Scientist: What surface does the binder cover on this target, a DUF7718 domain-containing protein from unclassified Elusimicrobiota? The binder is a nanobody, and both chains are numbered sequentially, without antibody numbering.

The target sequence is MAIKEFLKKLGTLHKDRLRVKIETQKGKVKSFVIQYEAKIDEHWYQIVRYDCAHNYVHRDLIAPDGSKEKKPIFLSTLEQALLYAEQDLEDRWEWYREHFERRKKK

The starting nanobody is EVKLVESGGGLVQPGGSLRLSCAASGSLSGFLFIGWYRQTPGKQRDLVADIDLYGNPDYGDSVKGRFTISRDNTKNTVYLQMNSLKPEDTAVYYCYGLGFGRNKYWGQGTQVTVSS

This is the structural model for those sequences.
């Protein structure tokens, strides 16, 4: 069992990041967590999380009140799911941030 | 060079239905996500719905339960079925595709107007 954990900066303002944890065994992905976090009003918030909890891959949209909307992701391998999650968050993090901020103001 | 062409916009009464089509000039398998954004004057484009290459849809909060996105890989076309339309749905609807390698594609837009 090998564990790789790191933060990846998004954008240029140091207010957006991915938190990544990948567990491998015998060269295969056994589990992962990828979480988009944003600094808003000097506090870090969890905005979007992908993980393998409950024996399936899902995306959690995390509202400012802490409630979560889960979307299952049906892919044939955990490696494909990891790639999917990375590309989604790397390409759409600004949209997720704006959506969260609109809900926070409401 | 993939091009996205929308059709199906128009004027409809409240409570009515429309079906938008987005025809891609290439294979839909080239898109990680493809779908629809909409924009009213003076506002940012907002996600209406998209669908990934595996058929997993995503919907904006204001359209859940009323709109359905689907794809036809043999026609390289994505459809947005819009039911129970409201005046707030009035906007320009843009087809949007995210290709692998961060390539982004936008259609020209089609106007949807919901008015009595």
């Amino acid at each position: 069992m090998a564990i790789k954990e790191f933060l990846k900066k998004l954008g240029t303002l140091h207010k957006d990041r991915l938190r990544v944890k990948i567990e491998t065994q015998k060269g295969k992905v056994k589990s992962f967590v990828i979480q988009y976090e944003a600094k808003i009003d000097e506090h870090w918030y969890q905005i979007v999380r992908y993980d393998c909890a409950h024996n399936y891959v899902h995306r959690d949209l995390i509202a400012p009140d802490g409630s979560k909307e889960k979307k299952p992701i049906f892919l044939s391998t955990l490696e494909q799911a990891l790639l999917y999650a990375e590309q989604d968050l790397e390409d759409r993090w600004e949209w997720y941030r704006e959506h969260f901020e609109r809900r926070k103001k409401k | 060079e993939v091009k996205l062409v929308e059709s199906g916009g128009g004027l409809v009464q409240p409570g009515g239905s429309l079906r938008l089509s987005c025809a891609a000039s290439g294979s839909l398998s080239g898109f990680l996500f493809i779908g629809w954004y909409r924009q009213t004057p003076g506002k940012q484009r907002d996600l209406v719905a998209d669908i990934d290459l595996y058929g997993n849809p995503d919907y904006g909060d204001s359209v859940k339960g009323r709109f359905t996105i689907s794809r036809d890989n043999t026609k390289n076309t994505v459809y947005l079925q819009m039911n129970s339309l409201k005046p707030e749905d009035t906007a320009v609807y843009y087809c949007y595709g995210l290709g692998f390698g961060r390539n982004k594609y936008w259609g020209q837009g089609t106007q949807v107007t919901v008015s009595s």

Colleague: The site is a mostly helical face, bordered by strands and a loop, though the starting nanobody has no reliable placement on it. All structures and binding effects here are computed rather than measured. Each design is compared with the parent sequence, meaning the best so far.

Scientist: Can I order the binder's CDR3 swap R102->G without worrying about losing binding?

Colleague: No, predicted binding drops. Neither version settles into a trustworthy pose, so contacts cannot explain why. The parent sequence stays.

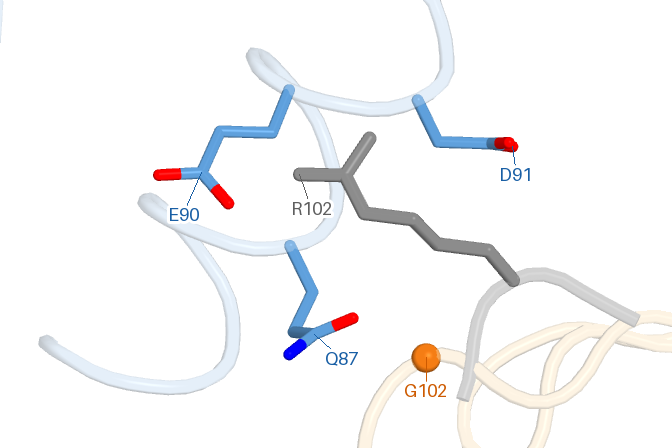
Binder R102->G near target Q87, E90 and D91, with the old side chain gray, the new one orange and target residues blue. Each close-up shows one of several predicted models, with close polar atoms joined by dashes; the text goes by what most predictions agree on, which may be fewer bonds.

Scientist: Which direction does affinity move with N56->L/F100->W?

Colleague: Upward, in the prediction, and this becomes the parent sequence. A credible pose emerges: L56 in CDR2 rests against target K71, P72 and F74, while W100 in CDR3 lies on target L75, Q80 and L83. Extra hydrophobic surface may anchor both loops, but neither swap can take sole credit.

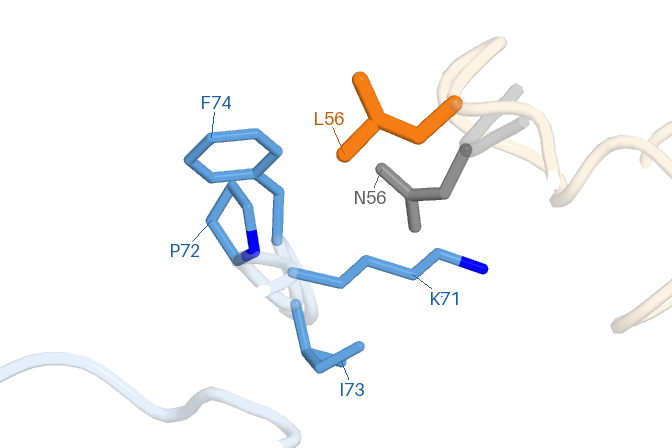
Binder N56->L beside target K71, P72, I73 and F74.

Scientist: Is D52->Q/G101->R predicted to improve on the parent sequence?

Colleague: No, it is a step backward. D52 in CDR2 forms a salt bridge with target K71 and both hydrogen-bonds to and packs against target Y84, while G101 in CDR3 only grazes target Q87. With the swaps, the pose becomes uncertain. Either the lost charge or the added bulk could be responsible.

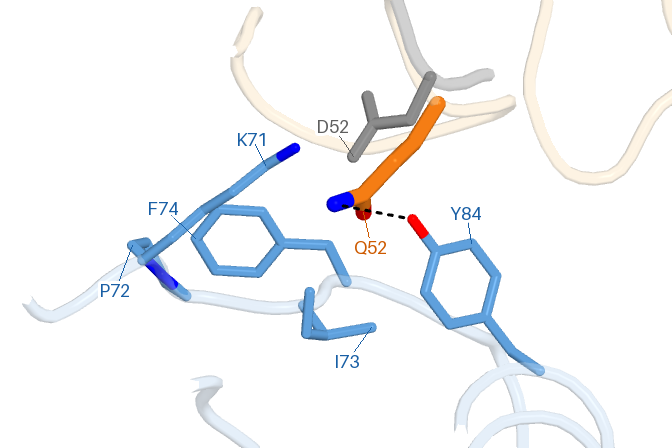
Binder D52->Q with target K71, P72, I73, F74 and Y84.

Scientist: Say whether Y96->R raises binding.

Colleague: It does, by a large predicted margin, and we keep it. At this CDR3 position, tyrosine hardly reaches target D91, whereas arginine forms a salt bridge with it. That pairing probably drives the gain. Binder R102 also moves away from the like-charged target K8, and W100 gives up target Q80.

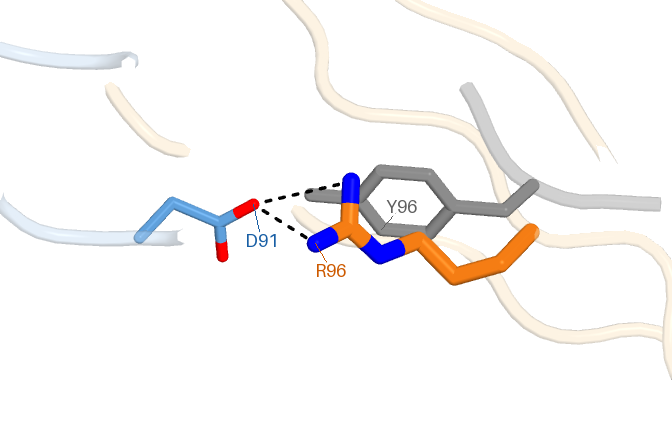
Binder Y96->R opposite target D91.

Scientist: How does Y59->F/W100->F change affinity?

Colleague: It probably lowers it. CDR2 position 59 only brushes target W95 with either ring. But F100 loses tryptophan's packing against target L75 and L83, merely skimming Q87, and binder F33 comes off target R92. The smaller ring at 100 is my suspect, though this pair cannot establish that.

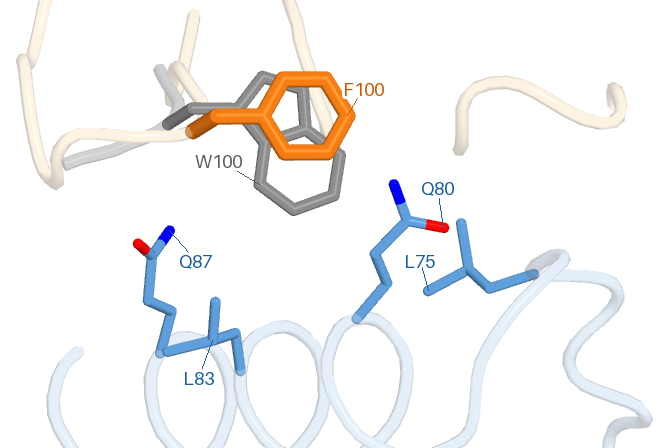
Binder W100->F near target L75, Q80, L83 and Q87.

Scientist: Can I order L32->D/D52->Q and expect binding to hold?

Colleague: No, predicted binding falls sharply. L32 in CDR1 sits against target Y84 and Q87, and D52 engages target K71 and Y84. The variant has no dependable pose. Putting a charge at a packing position while removing one from a salt bridge may disturb both of these holds on Y84.

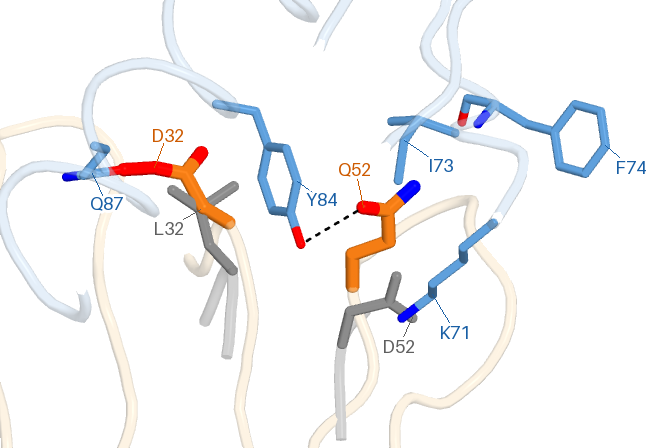
Binder L32->D/D52->Q with target K71, I73, F74, Y84 and Q87.

Scientist: Which way does affinity go with R102->G on the current parent sequence?

Colleague: Nowhere; the prediction stays about level, and we retain arginine. Binder R102 has a salt bridge with target E90, plus packing and a backbone hydrogen bond with Q87. Glycine keeps only a faint touch on Q87, so those contacts apparently add little net benefit here.

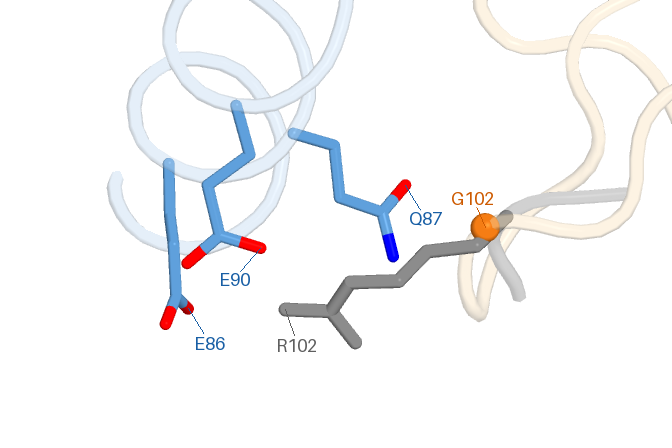
Binder R102->G beside target E86, Q87 and E90.

Scientist: Would you tell me whether L53->I is predicted to be an improvement?

Colleague: No, it is roughly equal, so the parent sequence stands. This CDR2 leucine leans on target Y84, while isoleucine makes no consistent contact. That bit of packing seems dispensable.

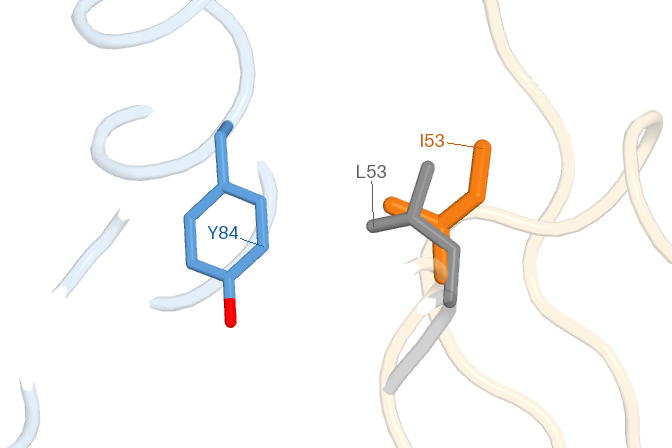
Binder L53->I near target Y84.

Scientist: Say whether L32->I raises binding.

Colleague: It does in the model, and I32 is carried forward. Both side chains nestle against target Y84 and Q87, so the contacts don't explain the gain. Isoleucine branches closer to the backbone, which might fit better or steady CDR1.

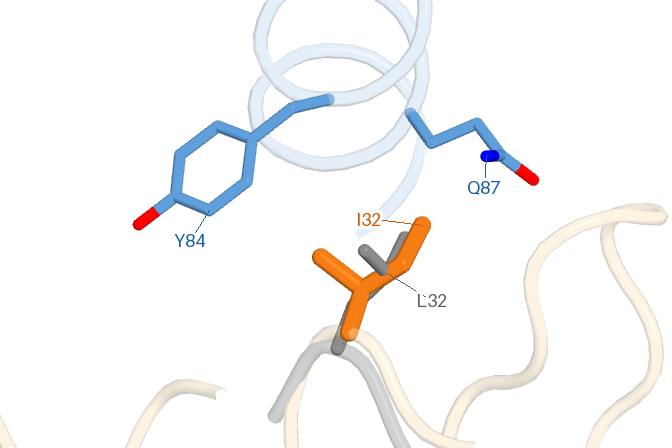
Binder L32->I against target Y84 and Q87.

Scientist: How does I32->K/Y59->F change affinity?

Colleague: It probably lowers it a great deal. K32 still lies against target Y84 and Q87, even adding a hydrogen bond to Q87, and F59 still just brushes target W95. However, binder D52 and L53 lose their hold on Y84. A long, charged side chain may unsettle that cluster, although Y59->F is never tested alone.

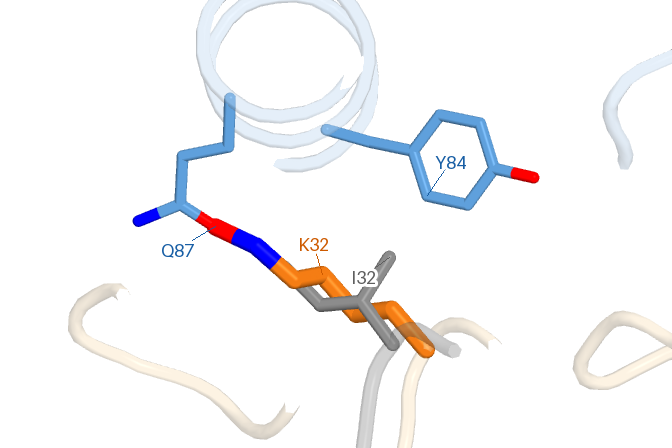
Binder I32->K with target Y84 and Q87.

Scientist: Can I order W100->F by itself without losing binding?

Colleague: No, expect a large drop. Tryptophan packs against target L83 and makes a backbone hydrogen bond to Q87, while phenylalanine scarcely meets either. This design isolates the position, and suggests that the broad indole ring fills space that a smaller aromatic cannot.

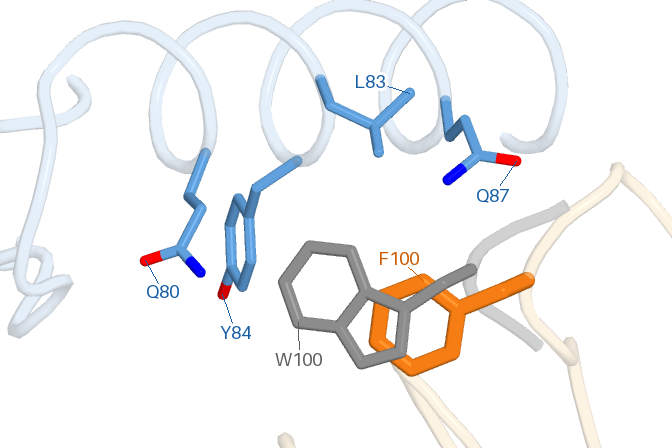
Binder W100->F beside target Q80, L83, Y84 and Q87.

Scientist: Which direction does affinity move with Y54->V/W100->V?

Colleague: Steeply downward, as modelled. Y54 in CDR2 packs against target F74 and hydrogen-bonds to its backbone; valine only grazes F74 and L75. V100 keeps the backbone bond to target Q87 but loses L83. Binder L53 shifts from target Y84 to L75, and a new salt bridge from binder D46 to target R102 does not rescue the design. Losing tryptophan could account for much of this.

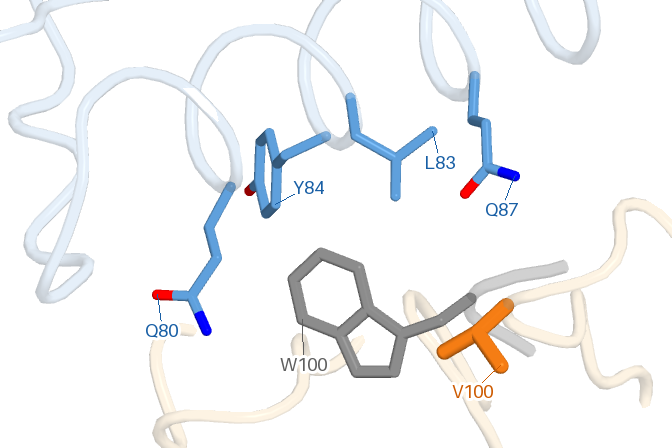
Binder W100->V near target Q80, L83, Y84 and Q87.

Scientist: With I32 in place, is R102->G predicted to beat the parent sequence?

Colleague: No, they are about equal, and arginine stays. Binder R102 now bridges to both target E86 and E90 and rests on Q87, while glycine retains just the backbone hydrogen bond to Q87. Perhaps water competes for these charges, or fixing a flexible arginine in place costs what the bridges earn.

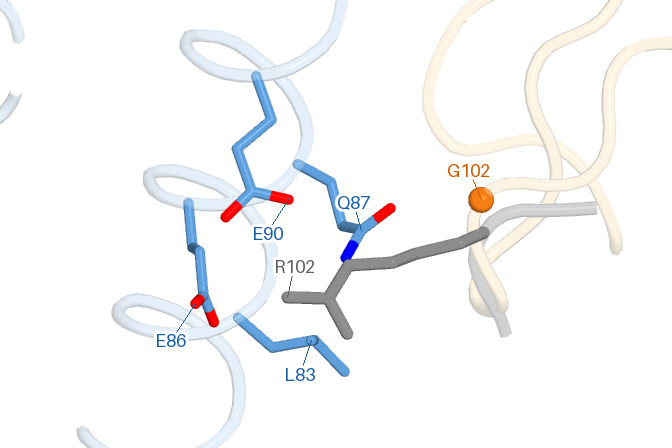
Binder R102->G with target L83, E86, Q87 and E90.

Scientist: Say whether N103->Q raises binding.

Colleague: It doesn't; predicted binding is flat, and we keep asparagine. Neither amide at this CDR3 position has a lasting contact with the target, so the extra length presumably has nothing to act on.

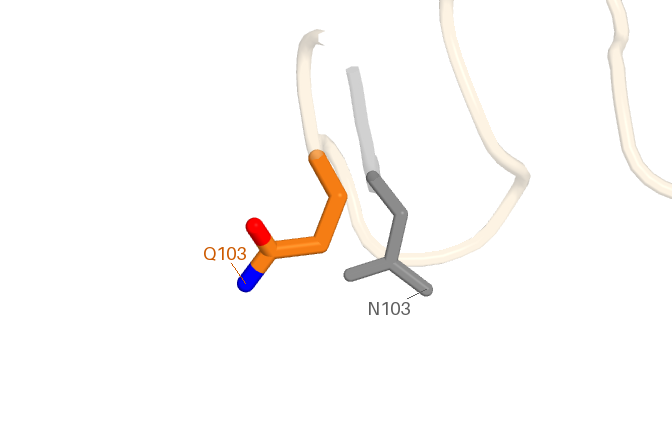
Binder N103->Q, with no target residue close enough to draw.

Scientist: How does Y54->F/R96->N change affinity?

Colleague: It probably lowers it substantially. F54 loses the hydrogen bond to target F74 but packs along I73, F74 and L75. N96 loses the salt bridge to target D91. Binder R102 picks up D91 while releasing E86, and other new polar contacts appear, evidently without compensating. Given the earlier gain from R96, its removal is the likelier cause.

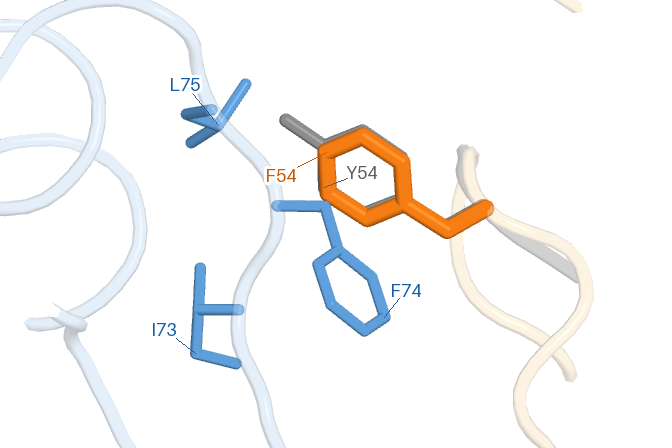
Binder Y54->F alongside target I73, F74 and L75.

Scientist: Can I order D52->N/L56->I without worrying about binding?

Colleague: No, binding likely drops. N52 preserves the hydrogen bond and packing with target Y84 but has no charge to pair with K71. I56 keeps target K71 and loses P72, while binder P57 gains a backbone hydrogen bond to K71. Either swap could carry the cost.

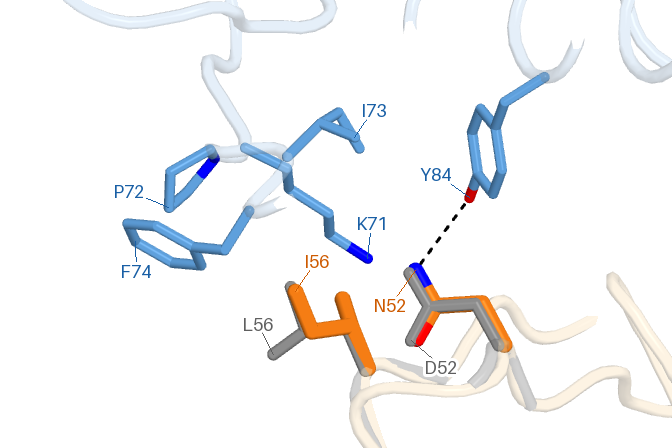
Binder D52->N/L56->I with target K71, P72, I73, F74 and Y84.

Scientist: Which way does affinity move with G30->I/Y54->G?

Colleague: Upward, by prediction, giving a new parent sequence. The contacts don't explain it. CDR1 position 30 has no stable target contact before or after, G54 gives up tyrosine's interactions with target F74, and binder D52 loses its bridge to target K71. Altered loop shape or flexibility might help. At least here, neither Y54 nor that bridge is required.

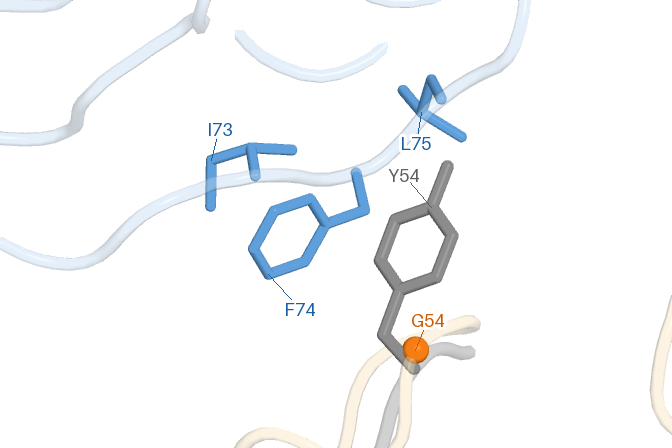
Binder Y54->G near target I73, F74 and L75.

Scientist: Is D58->Y/L98->F predicted to be an improvement?

Colleague: No, a large step backward. D58 in CDR2 forms salt bridges with target R59, K71 and R92 and lies against W95. Tyrosine trades these for a hydrogen bond to Y84 and packing on R92. In CDR3, position 98 moves from target D91 to L83 and Q87. Binder D61 also loses target H99, and W100 loses Y84. Removing an acid from a basic cluster plausibly hurts, but the bulkier F98 may contribute.

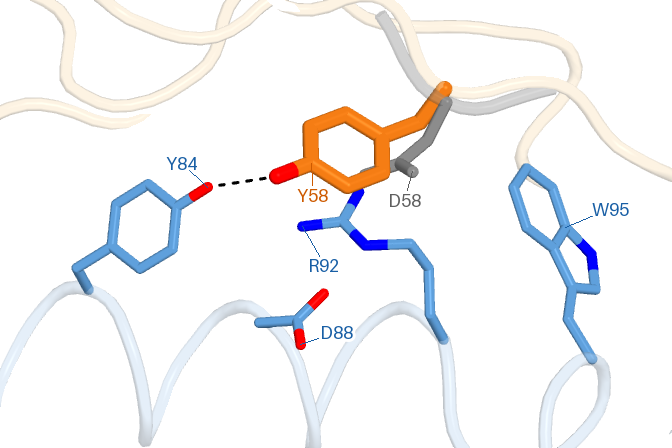
Binder D58->Y with target Y84, D88, R92 and W95, the old binder overlaid on the new pose.

Scientist: Say whether D50->T/L53->I raises binding.

Colleague: It does in the prediction, and both swaps are kept. In CDR2, T50 replaces a salt bridge to target R92 with a hydrogen bond, and I53 has only a light touch on target L75, where leucine packs. Bridges from binder D58 to target K71 and binder K104 to target D91 also disappear, so the gain isn't evident from contacts. Threonine may be cheaper to bury than aspartate. L53->I alone is neutral on an earlier parent sequence, which points tentatively to T50.

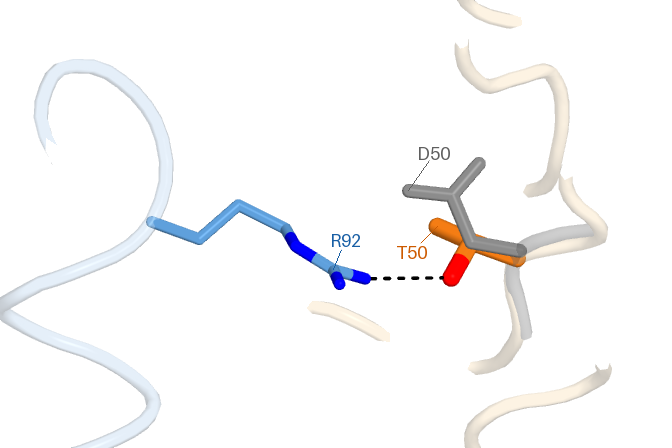
Binder D50->T beside target R92.

Scientist: Which design is best overall?

Colleague: That one, combining G30->I, L32->I, D50->T, L53->I, Y54->G, N56->L, Y96->R and F100->W. It is predicted to bind far better than the start, with a confidently modelled interface.

Its sequence is EVKLVESGGGLVQPGGSLRLSCAASGSLSIFIFIGWYRQTPGKQRDLVATIDIGGLPDYGDSVKGRFTISRDNTKNTVYLQMNSLKPEDTAVYYCRGLGWGRNKYWGQGTQVTVSS

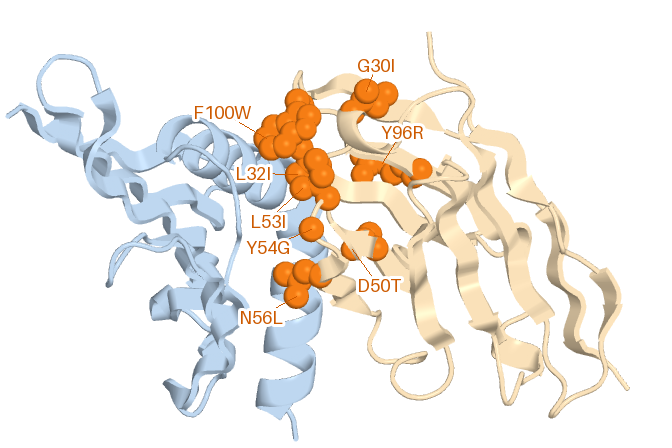
The final complex, with the target pale blue, the binder pale orange and side chains that differ from the start as orange spheres.

Scientist: So what does this target want from a binder?

Colleague: The predictions favor hydrophobic packing along the helical face, flanked by well-placed charges. The clearest preferences are tryptophan at binder 100, covering target L75, L83 and Y84, arginine at 96, paired with target D91, and isoleucine at 32, against target Y84 and Q87.

Support is less direct for binder D52 hydrogen-bonding to target Y84, L56 against target K71, T50 at target R92, and D58 between target R59 and R92, since these change only in pairs. Binder F33 and L98 add packing on the helical face, while framework L47 meets target W95 and D61 reaches target H99 and R102.

The predictions argue against shrinking binder W100 and, more cautiously, against putting a charge at 32 or removing one at 52, 58 or 96. Binder 53, 102 and 103 tolerate the swaps tried once the pose is established, and 54 can do without its ring. Avoid chasing contacts for their own sake, because some salt bridges here can go with no predicted cost.